The target was the lysozyme inhibitor LprI N-terminal domain-containing protein from Burkholderiaceae.

Target sequence: MERQIKNKAELRAMIRAEQQKWMECNGACFGDVCWQAPDAGGCNWDLSTMEGGDSAACLEKIRPFTTALREQYNIPNEGK

Starting nanobody, with both chains numbered sequentially: QVQLQESGGGLVQAGGSLRLSCAASGRTFSVYDVGWFRQAPGKEREFVATIGSSDGSTYYTDSVKGRFTISRDNAKNTVYLQMNSLKPDDTAVYYCAAGVGLPFDYSKANEYRYWGQGTQVTVSS

Computed backbone of the complex, before any changes:
């Protein structure tokens, strides 16, 4: 089944809402959802670098959610 | 990926009850929003109920409110649909479906990525 399409702003908002569930994410912030050439699994986006707080702990807590998002959604191509 | 399997369907008299189960295997089940849809012969698949992953919010189509209850047990990777006061109009194949980031329109089948094979529910008069 092909991935559904969501824009970067929608995905960004979903991921930031997930961060709010976890104390480990206090003070941690990623910049954006970034386009990439489709990876081996076919996903054409990933998170930019996360900074602040305990970013490693935050990323670990949200990873099940971001993995599921990357399995379900792609973003529109950015004119490559 | 997640694989879904429904069970608990069968034949029941009007006014009776059934509990459907949707068992999941694969990745972490707790991140998925899980819904039930149903399809009667010759009709399009219609929304029945959904339970969200975030806060456990539940949503129901109007025709089942007060009669059906959706619940989840993340330790067992299972979602349940308790169906009470069943009516002949509830006769259908019931499908469970899963997606992430519960869509604004949780009633649309195309917002769910993973689907079970379905279980038949038949309500006799």
């Amino acid at each position: 089944m092909e991935r559904q399409i969501k824009n970067k702003a929608e995905l960004r908002a979903m991921i930031r809402a997930e961060q709010q569930k976890w104390m480990e994410c206090n003070g941690a912030c990623f910049g954006d959802v970034c386009w990439q050439a489709p990876d081996a699994g076919g996903c054409n986006w990933d998170l930019s670098t996360m900074e602040g707080g305990d970013s490693a702990a935050c990323l670990e807590k949200i990873r099940p959610f971001t993995t599921a998002l990357r399995e379900q959604y792609n973003i529109p191509n950015e004119g490559k | 990926q997640v694989q879904l399997q429904e069970s608990g369907g069968g034949l029941v008299q009007a006014g009776g009850s059934l509990r459907l189960s949707c068992a999941a295997s694969g990745r972490t089940f707790s991140v998925y929003d899980v819904g039930w849809f149903r399809q009667a012969p010759g009709k399009e698949r219609e929304f029945v109920a959904t339970i969200g992953s975030s806060d456990g919010s539940t949503y129901y189509t109007d025709s089942v409110k007060g009669r059906f209850t959706i619940s989840r047990d993340n330790a067992k990777n299972t979602v349940y649909l308790q169906m009470n006061s069943l009516k002949p109009d509830d006769t259908a194949v019931y499908y469970c479906a899963a997606g992430v980031g519960l869509p604004f329109d949780y009633s649309k089948a195309n917002e769910y990525r993973y689907w079970g094979q379905g279980t038949q529910v038949t309500v006799s008069s």

All structures and all effects on binding reported here were computed with a structure prediction model; none was measured.

The first variant carried T28S + R113L. In the starting nanobody, Thr28 in CDR1 packed against target Pro64, while the side chain of Arg113 in CDR3 hydrogen-bonded to the backbone of target Met1, Glu2 and Glu71 and lay against Met1 and Gln72. Consequence of T28S + R113L: weakened predicted binding, so the starting nanobody remained the best design so far. The model did not place the variant reliably, and its new contacts cannot be read. Leucine cannot form arginine's hydrogen bonds, and its packing may not have compensated.

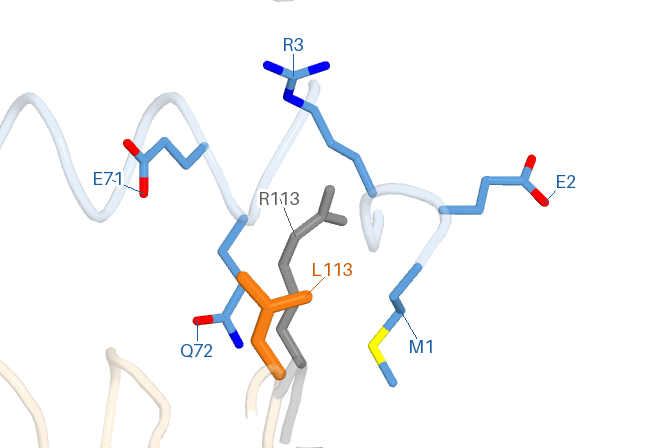
Close-up of R113L with target Met1, Glu2, Arg3, Glu71 and Gln72; the old side chain is gray, the new one orange and the target residues blue. These views use one predicted model apiece and draw its polar contacts as dashes; the description keeps to bonds found in a majority of the models.

The next variant combined S54T + V100L + R113K. Ser54 in CDR2 hydrogen-bonded to target Lys21. Val100 in CDR3 packed on Phe65, Ala68, Leu69 and Gln72 of the target, and its backbone hydrogen-bonded to Gln72 and Tyr73. Arg113 held the contacts described above. The three edits together likely made the binder, relative to the best design so far, a looser binder, and they were dropped. No dependable contacts were predicted. One possibility is that the larger leucine fitted poorly where Val100 had packed, but the edits were not separated.

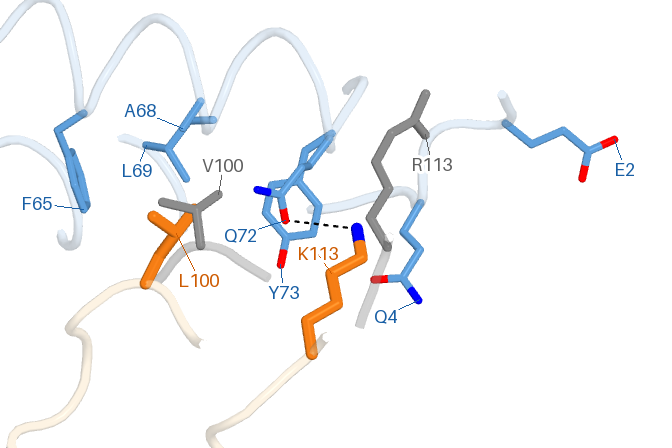
Close-up of V100L and R113K with target Glu2, Gln4, Phe65, Ala68, Leu69, Gln72 and Tyr73.

V31L + G101S followed. Val31 in CDR1 packed on target Pro64 and Phe65; Gly101 in CDR3 made only marginal contact with Met14 and Tyr73. The V31L + G101S form of the binder was predicted to grip the target less tightly, and the starting nanobody was kept. The binding arrangement was again uncertain. Both edits added bulk, which may have been poorly tolerated, though the contacts do not show which mattered.

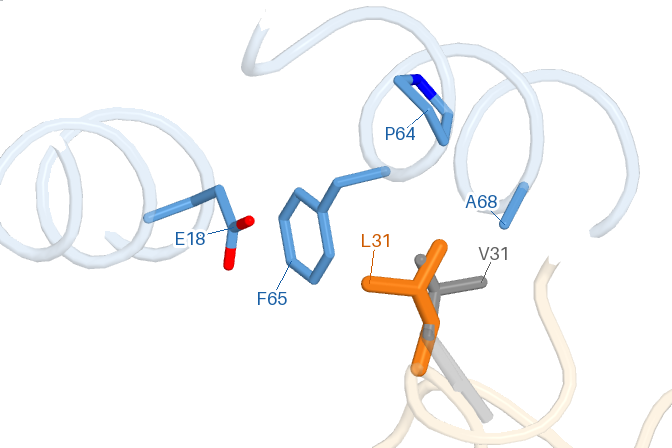
Close-up of V31L with target Glu18, Pro64, Phe65 and Ala68.

The next variant was G99T + E111L, both in CDR3. Gly99 lay at the edge of contact with target Gln72, and the backbone of Glu111 hydrogen-bonded to the same residue. Consequence of G99T + E111L: strengthened predicted binding, making this the best design so far. Thr99 now hydrogen-bonded to Gln72, whereas Leu111 only grazed Gln4 and Gln72. Arg113 and Tyr114 each lost a hydrogen bond to Glu71. Threonine has a polar side chain that glycine lacks, which may have helped, but the two edits were not tested apart.

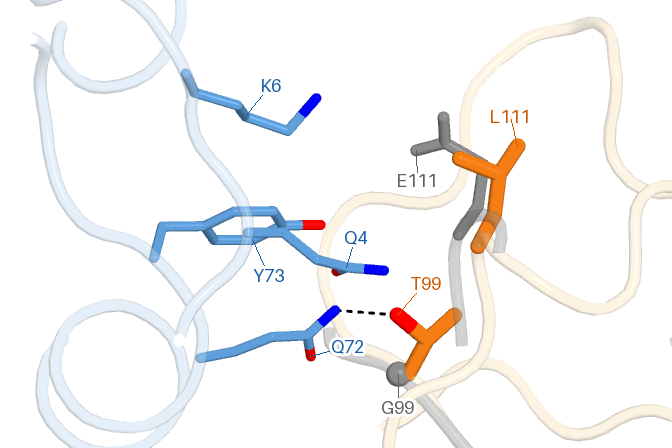
Close-up of E111L and G99T with target Gln4, Lys6, Gln72 and Tyr73.

D33N + R113F was built on that design. Asp33 in CDR1 had no steady target contact. Arg113 now hydrogen-bonded through its side chain to the backbone of target Met1, Glu2 and Gln72, and packed on Met1 and Gln72. This pair of edits likely made the binder, relative to the best design so far, a much looser binder, and was not carried forward. No trustworthy contacts emerged. Phenylalanine gave up arginine's charge and hydrogen bonds, a possible cost in this background.

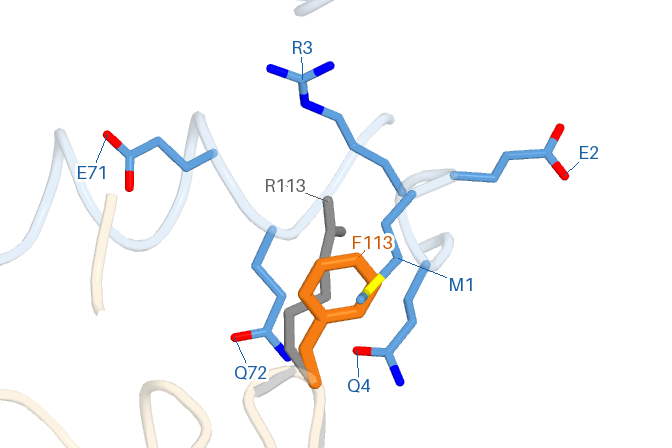
Close-up of R113F, laid onto the earlier design's pose, with target Met1, Glu2, Arg3, Gln4, Glu71 and Gln72.

L102V + R113F paired the same change at 113 with a different partner. Leu102 in CDR3 had no steady contact with the target; Arg113 was bonded and packed as before. The L102V + R113F form of the binder was predicted to grip the target far less tightly, leaving the best design so far unchanged. The model gave no clear arrangement, and the contacts do not explain the size of the loss.

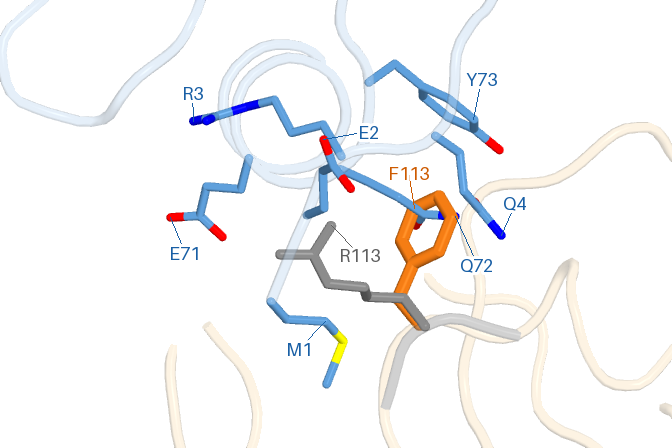
Close-up of R113F, laid onto the earlier design's pose, with target Met1, Glu2, Arg3, Gln4, Glu71, Gln72 and Tyr73.

In R27P + R113F, the CDR1 residue Arg27 had formed a salt bridge with target Glu71, and Arg113 had held the target's first residues and Gln72. Consequence of R27P + R113F: greatly weakened predicted binding, and both edits were discarded. The new contacts were unresolved. Proline carries no charge to pair with Glu71, so loss of the salt bridge may have contributed.

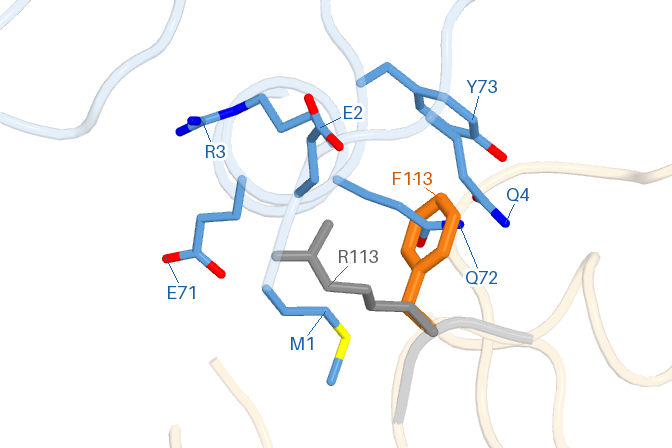
Close-up of R113F, laid onto the earlier design's pose, with target Met1, Glu2, Arg3, Gln4, Glu71, Gln72 and Tyr73.

R27L + V31W + R113P changed three contacting residues: Arg27, paired with target Glu71; Val31, packed on Pro64 and Phe65; and Arg113, bonded to the backbone of Met1, Glu2 and Gln72. These edits likely made the binder, relative to the best design so far, a much looser binder, and the earlier design stood. Nothing reliable could be read from the predicted interface. Two positive charges were removed at once, a plausible but unisolated cause.

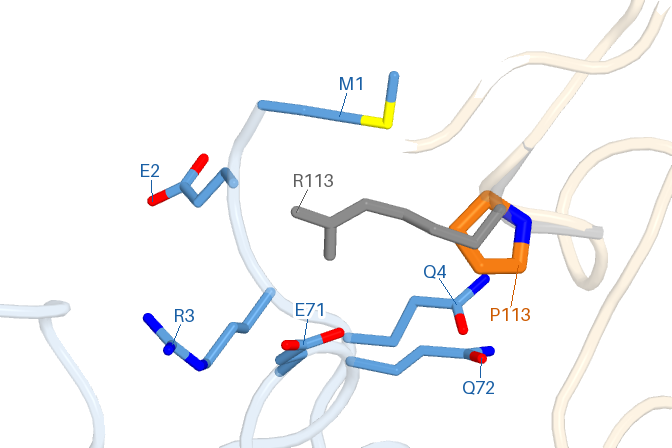
Close-up of R113P, laid onto the earlier design's pose, with target Met1, Glu2, Arg3, Gln4, Glu71 and Gln72.

G101N + R113K came next. Gly101 touched target Lys6, Met14 and Tyr73 only lightly, while Arg113 kept its hydrogen bonds and packing. The G101N + R113K form of the binder was predicted to grip the target far less tightly, so neither edit was retained. Its contacts were not defined with confidence. Lysine preserves the positive charge, so charge alone was apparently not enough to keep this variant competitive.

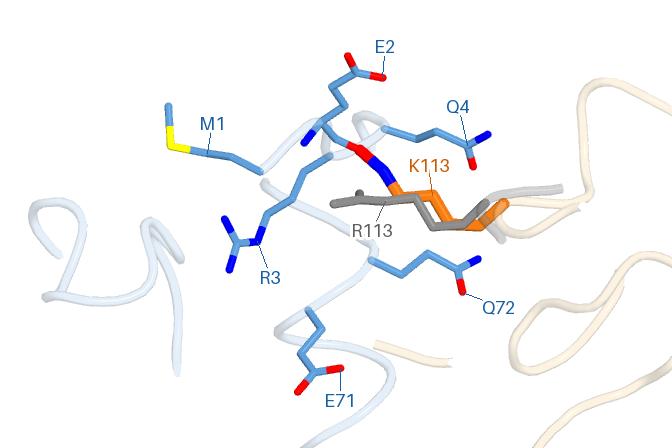
Close-up of R113K with target Met1, Glu2, Arg3, Gln4, Glu71 and Gln72.

V31K + T99N altered Val31, packed on target Pro64 and Phe65, and Thr99, hydrogen-bonded to Gln72. Consequence of V31K + T99N: greatly weakened predicted binding, with no change to the best design so far. The replacement contacts were indeterminate. Lysine put a charge where a nonpolar side chain had packed, a likely but unproven source of the loss.

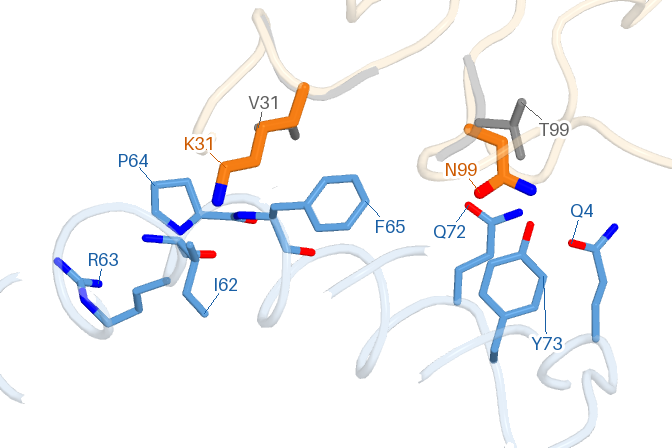
Close-up of T99N and V31K, laid onto the earlier design's pose, with target Gln4, Ile62, Arg63, Pro64, Phe65, Gln72 and Tyr73.

Y32S + V100Y affected two packing residues. Tyr32 in CDR1 rested on target Ala68, and Val100 covered Phe65, Ala68, Leu69 and Gln72 while its backbone bonded to Gln72 and Tyr73. Together the edits likely made the binder, relative to the best design so far, a much looser binder, and they were rejected. No stable arrangement was predicted. Serine removed an aromatic surface while tyrosine added bulk at 100; either change could have disturbed the packing.

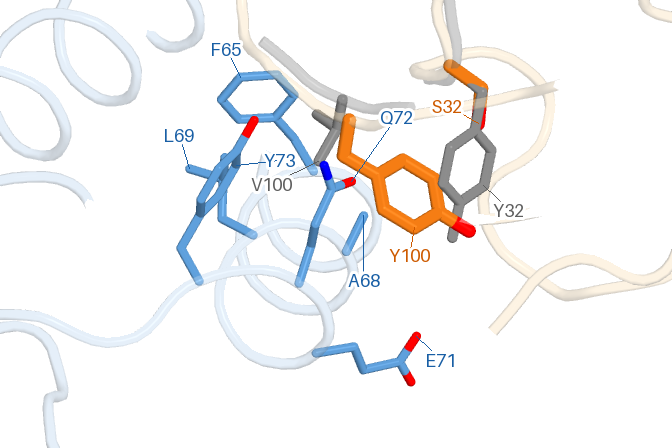
Close-up of V100Y and Y32S, laid onto the earlier design's pose, with target Phe65, Ala68, Leu69, Glu71, Gln72 and Tyr73.

G101M + R113W replaced lightly touching Gly101 and the hydrogen-bonding Arg113 with larger nonpolar residues. The G101M + R113W form of the binder was predicted to grip the target far less tightly, and the best design so far was retained. The model left its contacts unsettled. The combined bulk may have been difficult to accommodate, although neither edit was examined alone.

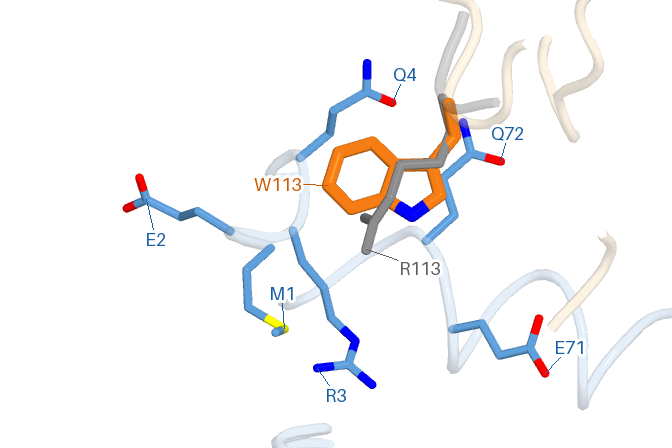
Close-up of R113W with target Met1, Glu2, Arg3, Gln4, Glu71 and Gln72.

L102V + L111E + R113F returned position 111 to its starting glutamate. Leu102 had no steady target contact, Leu111 only grazed Gln4 and Gln72, and Arg113 bonded to the backbone of Met1, Glu2 and Gln72. Consequence of L102V + L111E + R113F: strengthened predicted binding, and all three edits were carried forward. Phe113 packed on Met1, Glu2, Arg3, Gln4 and Gln72; Val100 gained packing on Tyr73, while Thr28 lost Pro64. L102V + R113F had failed without L111E, so Glu111 appeared to matter in this combination. Its own slight contacts do not explain why.

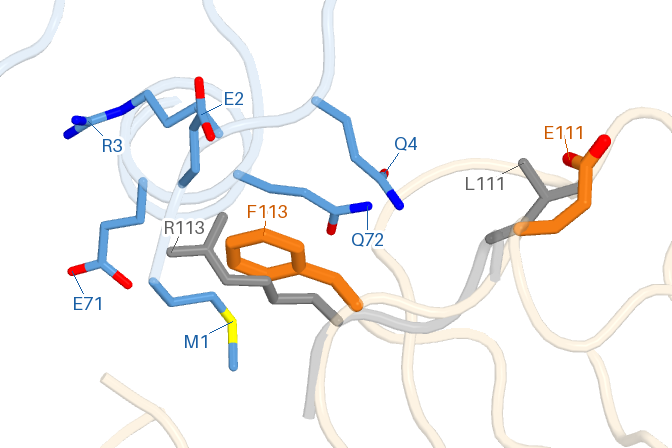
Close-up of R113F and L111E with target Met1, Glu2, Arg3, Gln4, Glu71 and Gln72.

V100L + F113Y was tested on this new background. Val100 packed on target Phe65, Ala68, Leu69, Gln72 and Tyr73, with backbone hydrogen bonds to the last two; Phe113 packed across Met1 to Gln4 and on Gln72. The two edits likely made the binder, relative to the best design so far, a much looser binder, and were set aside. Their contacts could not be established. Tyrosine stays aromatic but adds a polar hydroxyl, and leucine is larger than valine; either might have been unfavorable.

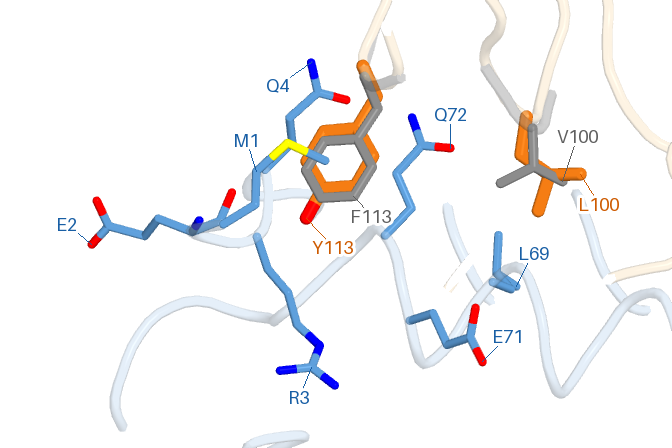
Close-up of V100L and F113Y with target Met1, Glu2, Arg3, Gln4, Leu69, Glu71 and Gln72.

V100S + F113H changed the same two packing residues, whose contacts were as just described. The V100S + F113H form of the binder was predicted to grip the target far less tightly, so the previous design was kept. No firm replacement contacts were seen. Both new side chains are more polar, which may suit these largely packed positions poorly.

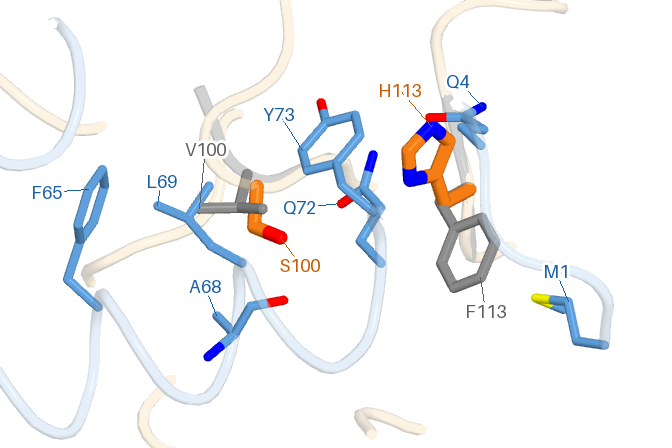
Close-up of V100S and F113H, laid onto the earlier design's pose, with target Met1, Gln4, Phe65, Ala68, Leu69, Gln72 and Tyr73.

T99Q + Y114N involved Thr99, hydrogen-bonded to target Gln72, and Tyr114 in CDR3, packed on Met1. Consequence of T99Q + Y114N: greatly weakened predicted binding, and neither edit was adopted. The predicted placement was too uncertain to interpret. Asparagine lacks tyrosine's aromatic ring, so packing on Met1 may have suffered, though the longer Gln99 could also have contributed.

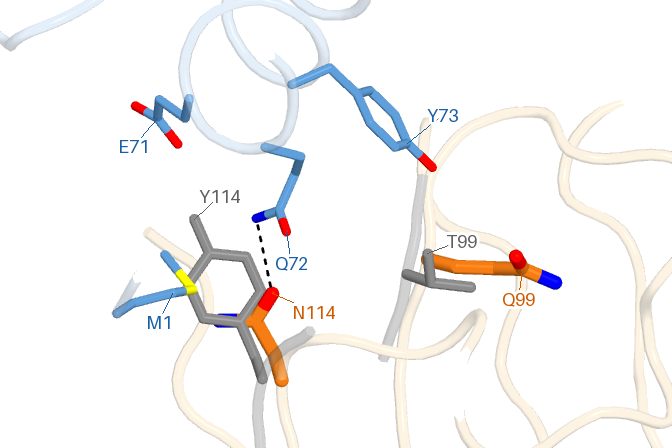
Close-up of Y114N and T99Q with target Met1, Glu71, Gln72 and Tyr73.

V100I + F113I again altered the two packing positions, Val100 over target Phe65, Ala68, Leu69, Gln72 and Tyr73, and Phe113 over Met1 to Gln4 and Gln72. Together they likely made the binder, relative to the best design so far, a much looser binder, and the design was not updated. The resulting contacts remained unclear. Isoleucine is nonpolar but not aromatic, so losing the ring at 113 may have mattered; its extra bulk at 100 was another possible cause.

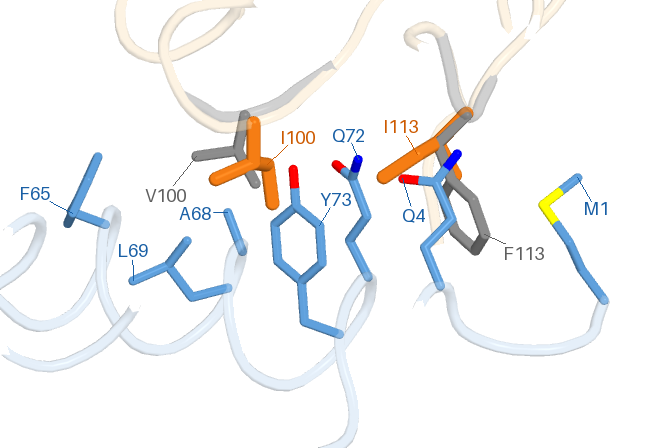
Close-up of V100I and F113I, laid onto the earlier design's pose, with target Met1, Gln4, Phe65, Ala68, Leu69, Gln72 and Tyr73.

D33N + G52I changed Asp33 in CDR1 and Gly52 in CDR2, neither in steady contact with the target. The D33N + G52I form of the binder was predicted to grip the target more tightly, and both edits were accepted. Asn33 and Ile52 still made no steady contact. Elsewhere, the backbone of Gln1 gained a hydrogen bond to Glu71, while Ser54 lost its bond to Lys21. These mixed changes do not clearly explain the gain.

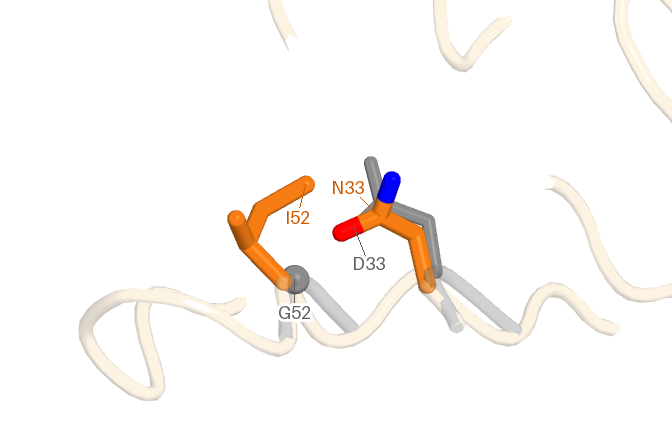
Close-up of D33N and G52I, with no target residue close enough to be drawn.

This last variant was the overall best. It differed from the starting nanobody by D33N + G52I + G99T + L102V + R113F, and its predicted binding was far stronger, with moderate confidence in the interface.

Final sequence: QVQLQESGGGLVQAGGSLRLSCAASGRTFSVYNVGWFRQAPGKEREFVATIISSDGSTYYTDSVKGRFTISRDNAKNTVYLQMNSLKPDDTAVYYCAATVGVPFDYSKANEYFYWGQGTQVTVSS

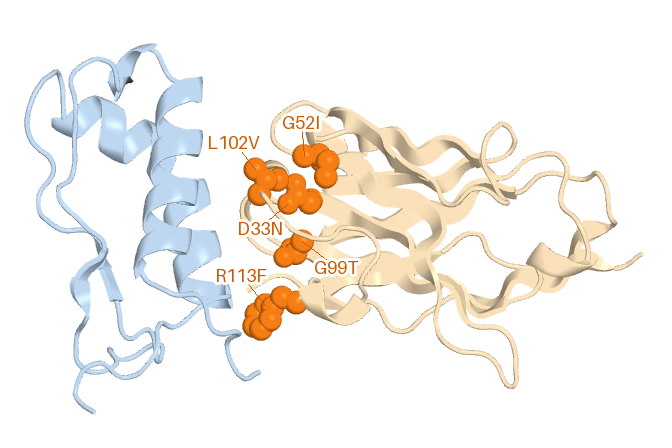
The whole final complex, with the target pale blue, the binder pale orange and the side chains that differ from the start shown as orange spheres.

For this target, the predictions favored a compact nonpolar residue at 100, where Val100 packed on Phe65, Ala68, Leu69, Gln72 and Tyr73. Leucine, isoleucine, serine and tyrosine all appeared there in losing variants, always with other edits. At 113, phenylalanine was favored alongside Glu111 and Val102, packing on Met1 to Gln4 and Gln72; it failed in the three combinations tried with Leu111, so it should not be treated as a universally good substitution. Thr99 offered a small polar partner for Gln72, and asparagine or glutamine there is best avoided until tested alone. In CDR1, the predictions favored keeping Val31 against Pro64 and Phe65 and aromatic Tyr32 against Ala68, and avoiding charge or added bulk at 31. Tyr114 was worth keeping for its packing on Met1 and hydrogen bond to Glu71. Gly101 was best left small, since every variant that enlarged it lost, though never in isolation. The gain with Asn33 and Ile52 showed that positions outside the contact surface can also matter, for reasons the contacts leave open.